# Building a nanobody interface, one substitution at a time

Target, the stress responsive A/B barrel domain-containing protein from Oscillatoriales: MPKIPLTSLGGLLIVAAFKLGQMNPTVAIASNPEPPSPSEPPVHHIVLIKLQPDVTPEEIEQTIEDNRRLISAIPGVLEVSLGPKARDDREVHLKDYDLGLYVKLSNNADLDIYGPHPNHQEFLARNRSKIANIRVIDFYGE

Starting binder, a nanobody: QVQLQESGGGLVQAGGSLRLSCAASGSTFSIDSMGWYRQAPGKQREFVAISNRGGTNYAGSVKGRFTISRDNAKNTVYLQMNSLEPEDTAVYYCNVEAQNNFYWGQGTQVTVSA

Predicted complex (target, then binder):
């Protein structure tokens, strides 16, 4: 039975995760551990933003950059995107908005961290005067 | 749903005073903040003053001249505007934040003549 030293040397960090990757392998499963319980599923936070009519394209670019910088750094934010409509040419498309915001959060409780977070408050402070209205959808998903 | 009614605008000479009011109706008592923004001709809407749980805050251009206050029993915010200057001429809008929603009033005109 080959032994794989877990403490391998050198730039092999003693930390050894790697040998177990270096070689060979033997995958002997002496027991199947119980899979970890799934954590609460992620939440998809979608905001449709209607802008004030005099907001310029340059200001939209600034709002998009503010979102990338401030919102992406909030704990629990897994993905963030902000941009203009891609399409609105079907009867089923919502039409009365200018920007779509998507935020994926690691779980529902992270909405309670997201809302009051200083970065979110700074985003609002910098951008609230540009925003005429919003509509919000929050839903679970994989 | 919240409805906002601004009042108190008008014409005043430079150095004068006005008091704006904004009454919110159709809400319970979960109003998080009430504030004032303004929009001069040809300019974008800008922050003036806000009152929330952390206190009050003002734009630098109005600090010391304008005072925001609230009457929570009436769900009303006031803006006392003293030492008015022609540059204060604008439509003044009330903004109310409640339960992660926000609402704009229709605005009240303030005109400061030289």
């Amino acid at each position: 039975m080959p032994k794989i030293p877990l403490t391998s040397l050198g730039g092999l960090l003693i930390v050894a995760a790697f040998k177990l990757g270096q070689m060979n392998p033997t995958v002997a499963i002496a027991s199947n551990p119980e899979p970890p319980s799934p954590s609460e599923p992620p939440v998809h936070h979608i905001v449709l933003i209607k802008l004030q009519p005099d907001v310029t394209p340059e200001e939209i670019e600034q709002t998009i950059e503010d979102n990338r910088r401030l919102i992406s750094a909030i704990p629990g934010v897994l993905e963030v995107s902000l941009g203009p409509k891609a399409r609105d040419d079907r009867e089923v498309h919502l039409k009365d908005y200018d920007l779509g915001l998507y935020v994926k959060l690691s779980n529902n409780a992270d909405l309670d961290i997201y809302g009051p977070h200083p970065n979110h408050q700074e985003f609002l402070a910098r951008n609230r005067s540009k925003i005429a209205n919003i509509r919000v959808i929050d839903f679970y998903g994989e | 749903q919240v409805q906002l009614q601004e009042s108190g605008g008008g014409l005043v000479q430079a150095g004068g005073s006005l008091r704006l009011s904004c009454a919110a109706s159709g809400s319970t008592f979960s109003i998080d903040s009430m504030g004032w923004y303004r929009q001069a001709p040809g300019k974008q809407r800008e922050f003036v003053a806000i009152s929330n749980r952390g206190g009050t805050n003002y734009a630098g251009s109005v600090k010391g001249r304008f005072t925001i206050s609230r009457d929570n029993a009436k769900n009303t915010v006031y803006l006392q505007m003293n030492s008015l200057e022609p540059e204060d001429t604008a439509v003044y809008y009330c903004n109310v934040e409640a339960q992660n929603n926000f609402y704009w009033g229709q605005g009240t005109q303030v005109t400061v003549s030289a």

Every structure and every binding outcome here is a computer prediction; nothing has been measured. Residues are numbered sequentially along each chain as shown, not by an antibody scheme.

## The site

The starting nanobody sits against the end of a target helix, around Arg128 and Ser129, and the stretch that follows it: Ile131, Ala132 and Ile134. In the binder's third loop (CDR3), Glu97 forms a salt bridge with target Arg128, while Phe102 packs against target Ile131 and Ile134. Framework residues add to this. Binder Tyr37, Arg45 and Trp104 lie against the Ser129 region, and binder Gln39 and Gln44 hydrogen-bond with target Asp54 and Glu59. The site therefore offers a positive charge, a greasy patch and exposed strand backbone.

## Gly54→Tyr

This substitution in the binder's second loop (CDR2) is predicted to diminish binding, and the starting design remains the current lead. Gly54 has no steady contact with the target, so nothing is obviously given up. The model finds no trustworthy pose for the variant, and the contacts do not explain the drop.

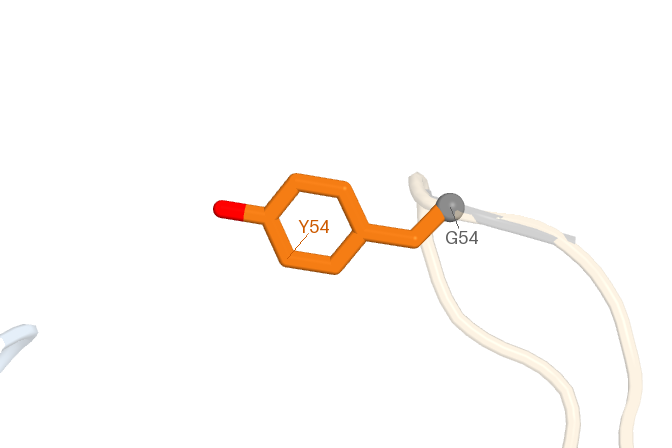
Close-up of Gly54→Tyr laid onto the earlier pose, with the old side chain gray and the new one orange; target residues are blue in these close-ups, but none is near enough to be drawn here. Here and below, any dashes link polar atoms that lie close in one sampled model; the text follows the consensus of the predictions, so the two can differ.

## Asn57→Tyr

Also in CDR2, this variant is less likely to bind, by the model, so the lead is unchanged. Asn57 has no steady partner on the target either. With no reliable pose for Tyr57, there is no evidence that the new ring finds a surface to rest on.

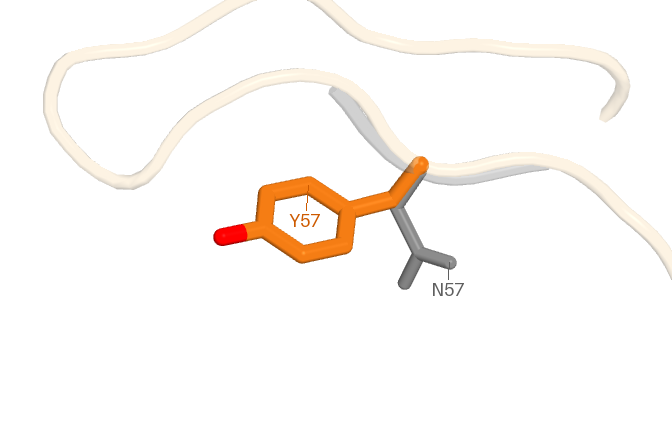
Close-up of Asn57→Tyr laid onto the earlier pose, with no target residue near enough to be drawn.

## Asn100→Gly

Here, in CDR3, predicted affinity increases, and Gly100 is carried forward in the new lead. Asn100 has no steady target contact, whereas Gly100 forms a backbone-to-backbone hydrogen bond with target Ile134. The whole pose shifts too. Binder Ser33 now hydrogen-bonds to target Arg128, Tyr37 to the backbone of Leu124, and Phe47 packs on Ala125. In exchange, Tyr37 no longer packs on Ser129, and Gln44 loses its hydrogen bonds to Asp54 and Glu59. Glycine's lack of a side chain may let the loop come close to the strand.

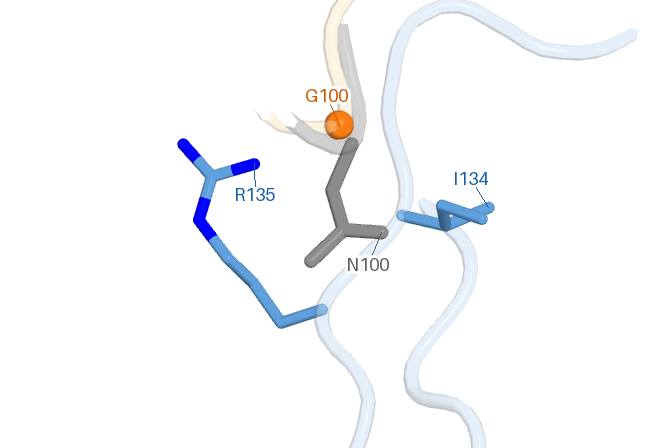
Close-up of Asn100→Gly, the old binder laid onto the new pose, with target Ile134 and Arg135.

## Asn57→Tyr, on the Gly100 lead

The same substitution returns on a different background, and this time it is predicted to boost binding. Tyr57 joins the current lead. In the shifted pose, Asn57 already packs on target Gln121; Tyr57 covers Gln121, Glu122 and Ala125. The hydrogen bond from Tyr37 to the backbone of Leu124 disappears. A plausible reading is that the broad ring now has a helix surface to cover. The lesson is that a substitution's value depends on the pose around it.

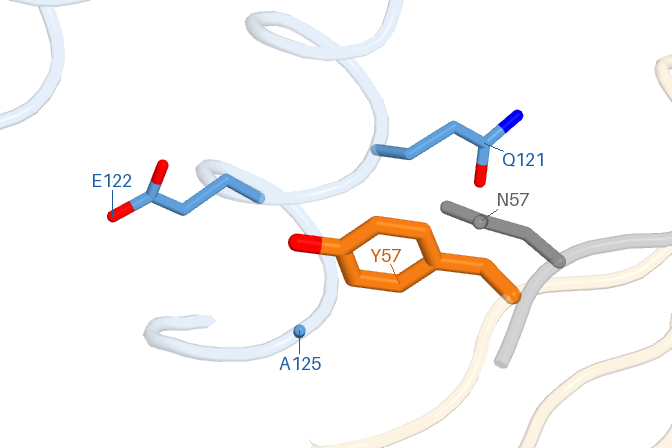
Close-up of Asn57→Tyr with target Gln121, Glu122 and Ala125.

## Asn101→Arg

In CDR3, next to Gly100, this variant brings a large predicted loss, and the lead stands. Asn101 makes only marginal contact with target Ala132, Asn133 and Arg135, and Arg101 yields no dependable pose. Adding a positive charge near target Arg135 may be unfavorable, though such slight contacts cannot account for the size of the fall.

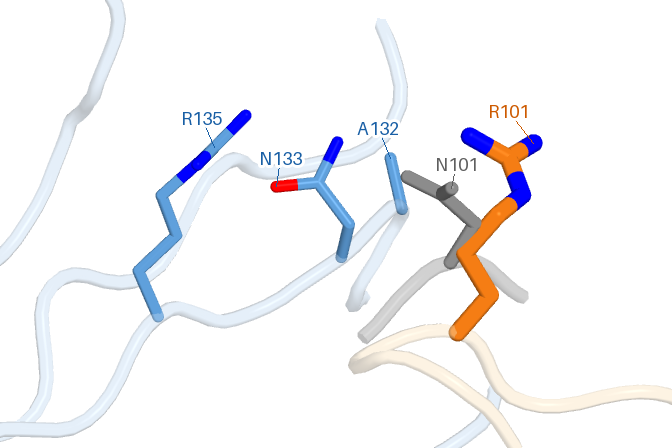
Close-up of Asn101→Arg with target Ala132, Asn133 and Arg135.

## Glu97→Trp

Predicted affinity decreases sharply, and Glu97 stays in the lead. This CDR3 residue holds a salt bridge with target Arg128. Tryptophan is large and aromatic but carries no negative charge, so it cannot replace that pairing. Losing the charge match is the likely reason, although the variant has no reliable pose to confirm it.

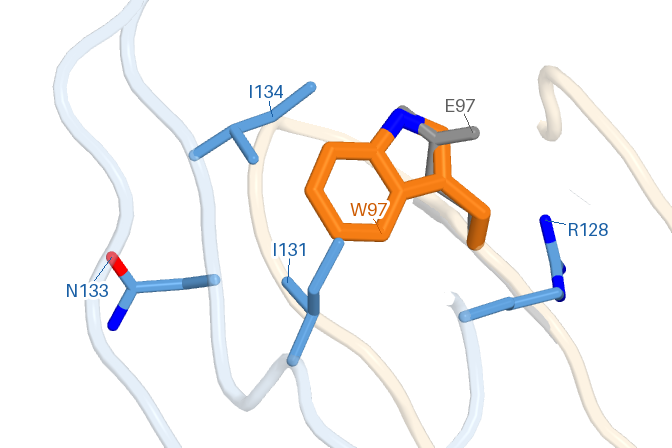
Close-up of Glu97→Trp laid onto the earlier pose, with target Arg128, Ile131, Asn133 and Ile134.

## Gly100→Gln

Returning a side chain to position 100 is predicted to diminish binding strongly, so the lead keeps Gly100. The glycine's backbone is paired with that of target Ile134; for Gln100 the model offers no arrangement worth trusting. The bulk of glutamine may be hard to fit so close to the strand.

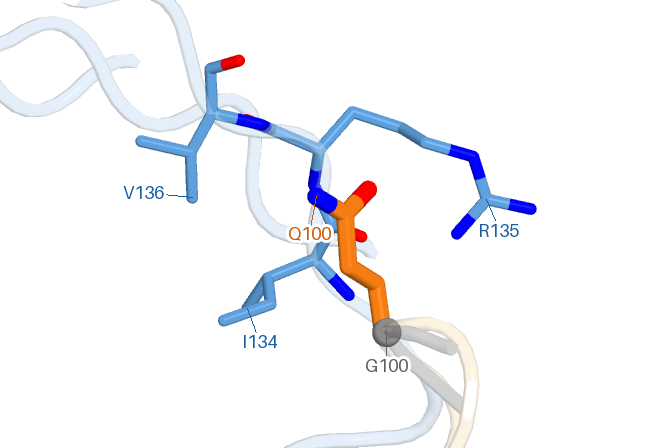
Close-up of Gly100→Gln laid onto the earlier pose, with target Ile134, Arg135 and Val136.

## Asn52→Tyr

This CDR2 variant is less likely to bind, by the model, and the lead does not change. Asn52 hydrogen-bonds to target Gln121. Tyr52 has no steady contact with the target, and the pose shifts. The lost polar contact probably matters: an aromatic ring that helps at position 57 does not help here.

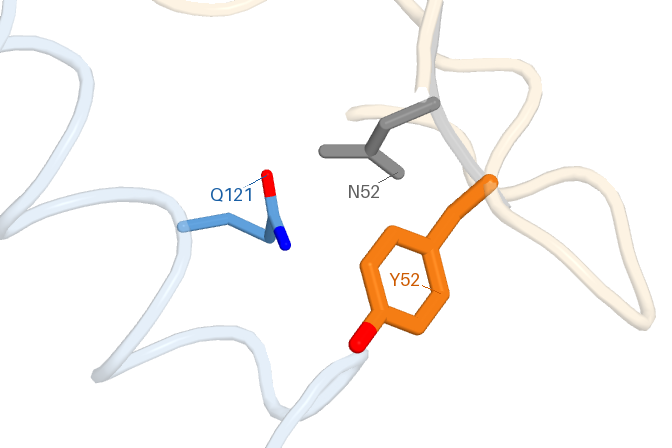
Close-up of Asn52→Tyr with target Gln121.

## Asn101→Gly

Removing the side chain at position 101 also gives a large predicted loss, leaving the lead as it was. Asn101 only grazes target Ala132, Asn133 and Arg135, and Gly101 has no settled pose. Those contacts are too slight to explain the result. Glycine suits position 100, but that preference does not extend to its neighbor.

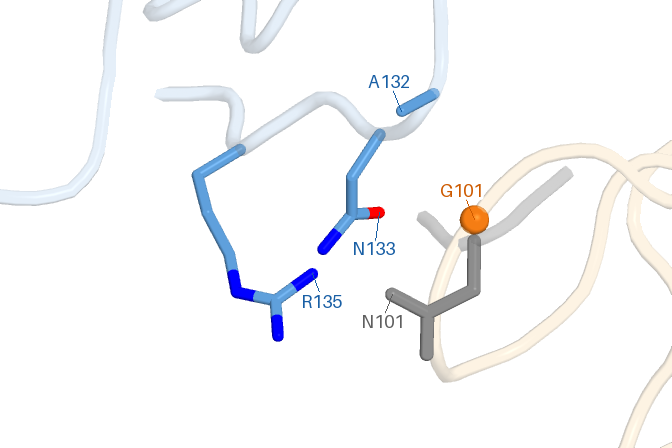
Close-up of Asn101→Gly with target Ala132, Asn133 and Arg135.

## Asp32→Asn + Asn101→Arg

This pair, in the first loop (CDR1) and CDR3, is predicted to diminish binding greatly, and neither substitution is kept. Asp32 has no steady target contact, and Asn101 has only its faint ones. No usable pose emerges for the pair. Asn101→Arg alone gives a similarly large loss on this same lead, so it may dominate here, but the effect of Asp32→Asn remains unknown.

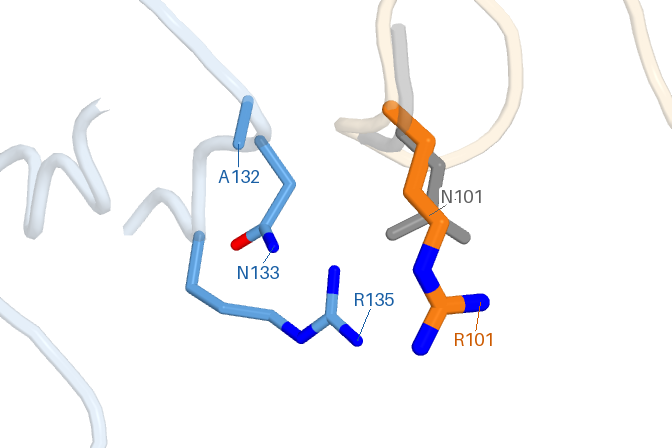
Close-up of Asn101→Arg with target Ala132, Asn133 and Arg135.

## Ile50→Val + Phe102→Arg

Another large predicted loss follows, and the lead retains both original residues. Ile50, in CDR2, packs on target Arg128. Phe102, in CDR3, packs on Arg128, Ile131, Ala132, Asn133 and Ile134, and its backbone pairs with that of Ala132. The variant has no credible pose. Putting a positive charge among greasy residues and beside Arg128 is a likely problem, but the two substitutions are not tested separately.

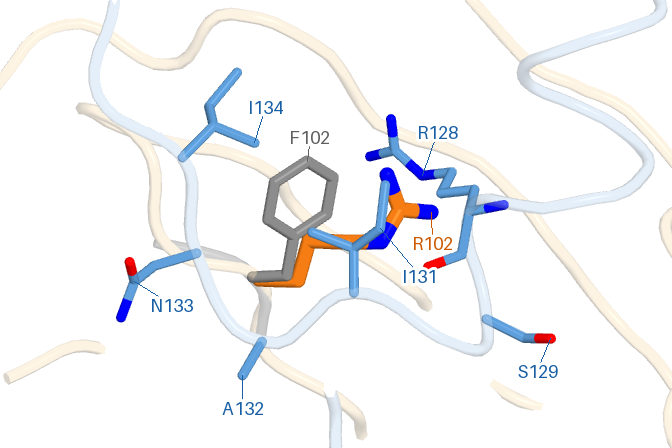
Close-up of Phe102→Arg laid onto the earlier pose, with target Arg128, Ser129, Ile131, Ala132, Asn133 and Ile134.

## Gly54→Tyr + Gln99→Arg

With one substitution in CDR2 and one in CDR3, this variant is more likely to bind, by the model, and both are carried forward. Gly54 scarcely meets target Pro116, while Tyr54 packs on Gly115 and Pro116. Gln99 lies lightly against target Arg135; Arg99 forms a hydrogen bond to Arg135 through its own backbone, not its charged side chain. The pose shifts, and Asn95 stops packing on Arg128. The added aromatic surface may contribute, but the gain belongs to the pair: Gly54→Tyr alone fails on the starting design, and neither substitution is isolated on this lead.

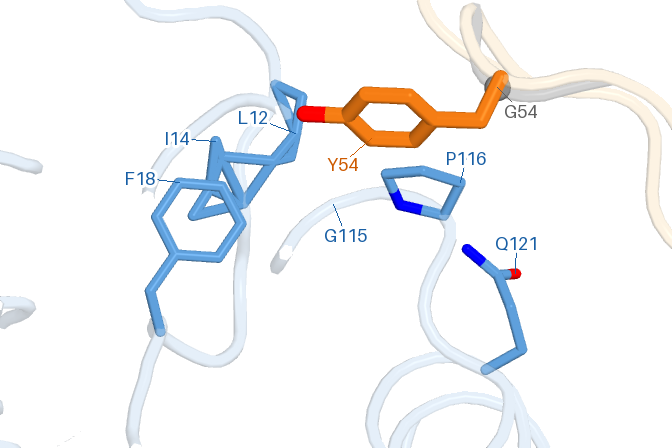
Close-up of Gly54→Tyr, the old binder laid onto the new pose, with target Leu12, Ile14, Phe18, Gly115, Pro116 and Gln121.

## Tyr57→Arg

Predicted affinity decreases by a large margin, so Tyr57 stays. In the current lead it packs on target Gln121. Arg57 gets no confident placement, and its long, charged chain may be a poor substitute for a flat aromatic ring.

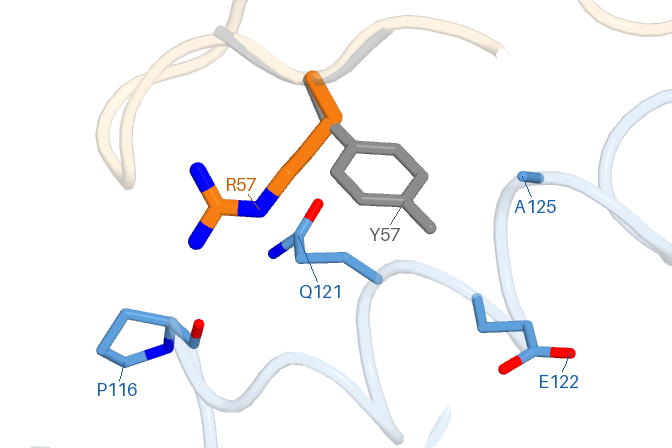
Close-up of Tyr57→Arg laid onto the earlier pose, with target Pro116, Gln121, Glu122 and Ala125.

## Gly100→Arg

A large predicted loss again leaves Gly100 in place. The glycine's backbone pairing with target Ile134 has no reliable counterpart in the Arg100 variant. As with glutamine, size is a likely obstacle, and arginine adds charge as well.

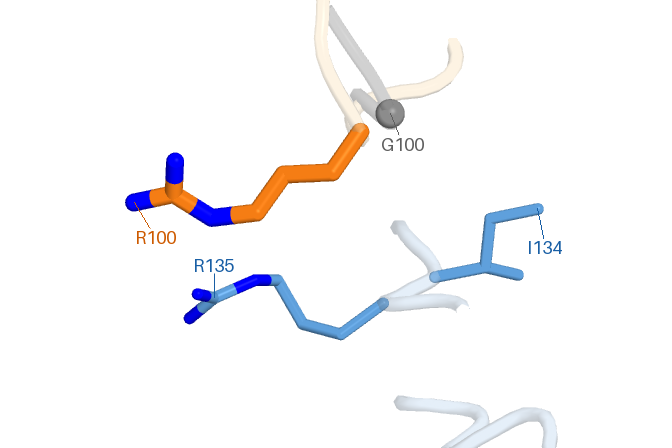
Close-up of Gly100→Arg with target Ile134 and Arg135.

## Gly100→Ser

Even this small side chain is predicted to diminish binding, though the loss is less severe than with glutamine or arginine. The lead is unchanged. Ser100 keeps the backbone pairing with target Ile134, and adds a backbone hydrogen bond to Asn133 and a side-chain one to the backbone of Ile134. The contacts look richer, yet the prediction is worse, so they do not explain it.

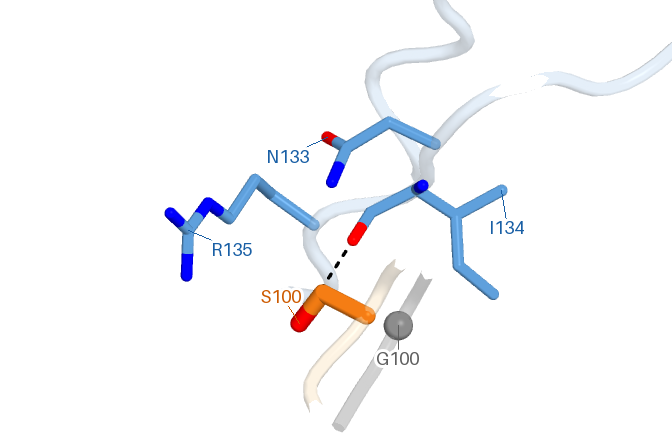
Close-up of Gly100→Ser with target Asn133, Ile134 and Arg135.

## The final design

The best design is the lead carrying Asn100→Gly, Asn57→Tyr, Gly54→Tyr and Gln99→Arg. Its predicted binding is far better than that of the starting nanobody, and the modelled interface is held with moderate confidence.

Final binder: QVQLQESGGGLVQAGGSLRLSCAASGSTFSIDSMGWYRQAPGKQREFVAISNRYGTYYAGSVKGRFTISRDNAKNTVYLQMNSLEPEDTAVYYCNVEARGNFYWGQGTQVTVSA

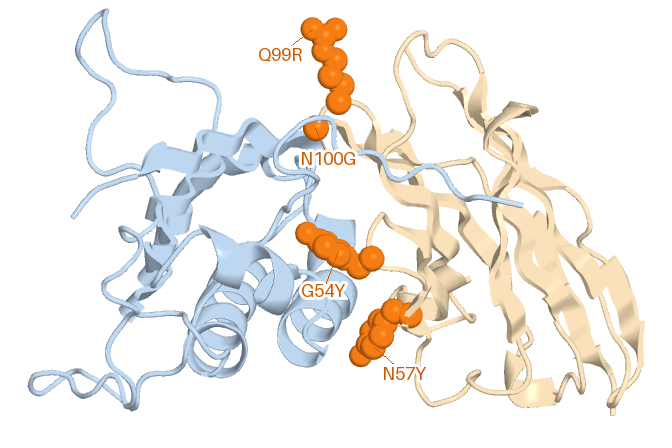
The whole final complex, with the target pale blue, the binder pale orange, and the side chains that differ from the start shown as orange spheres.

## What this target wants from a binder

The predictions favor a negative charge facing target Arg128, which Glu97 supplies; tryptophan there does badly. They favor glycine at position 100, beside Ile134: asparagine, serine, glutamine and arginine all do worse. Phe102 covers the greasy patch around Ile131 and Ile134 and is best kept, though its replacement was tried only alongside Ile50→Val.

Along the helix, position 57 wants an aromatic ring over Gln121, once the pose brings it within reach. Position 52 wants a small polar residue that can hydrogen-bond to Gln121. Tyr54 beside Gly115 and Pro116, together with Arg99, is favored as a pair, with the credit unsettled.

Asn101 is best left alone, since both arginine and glycine fail there for reasons the contacts do not show. Above all, avoid bulk at position 100, and be wary of new positive charge close to Arg128.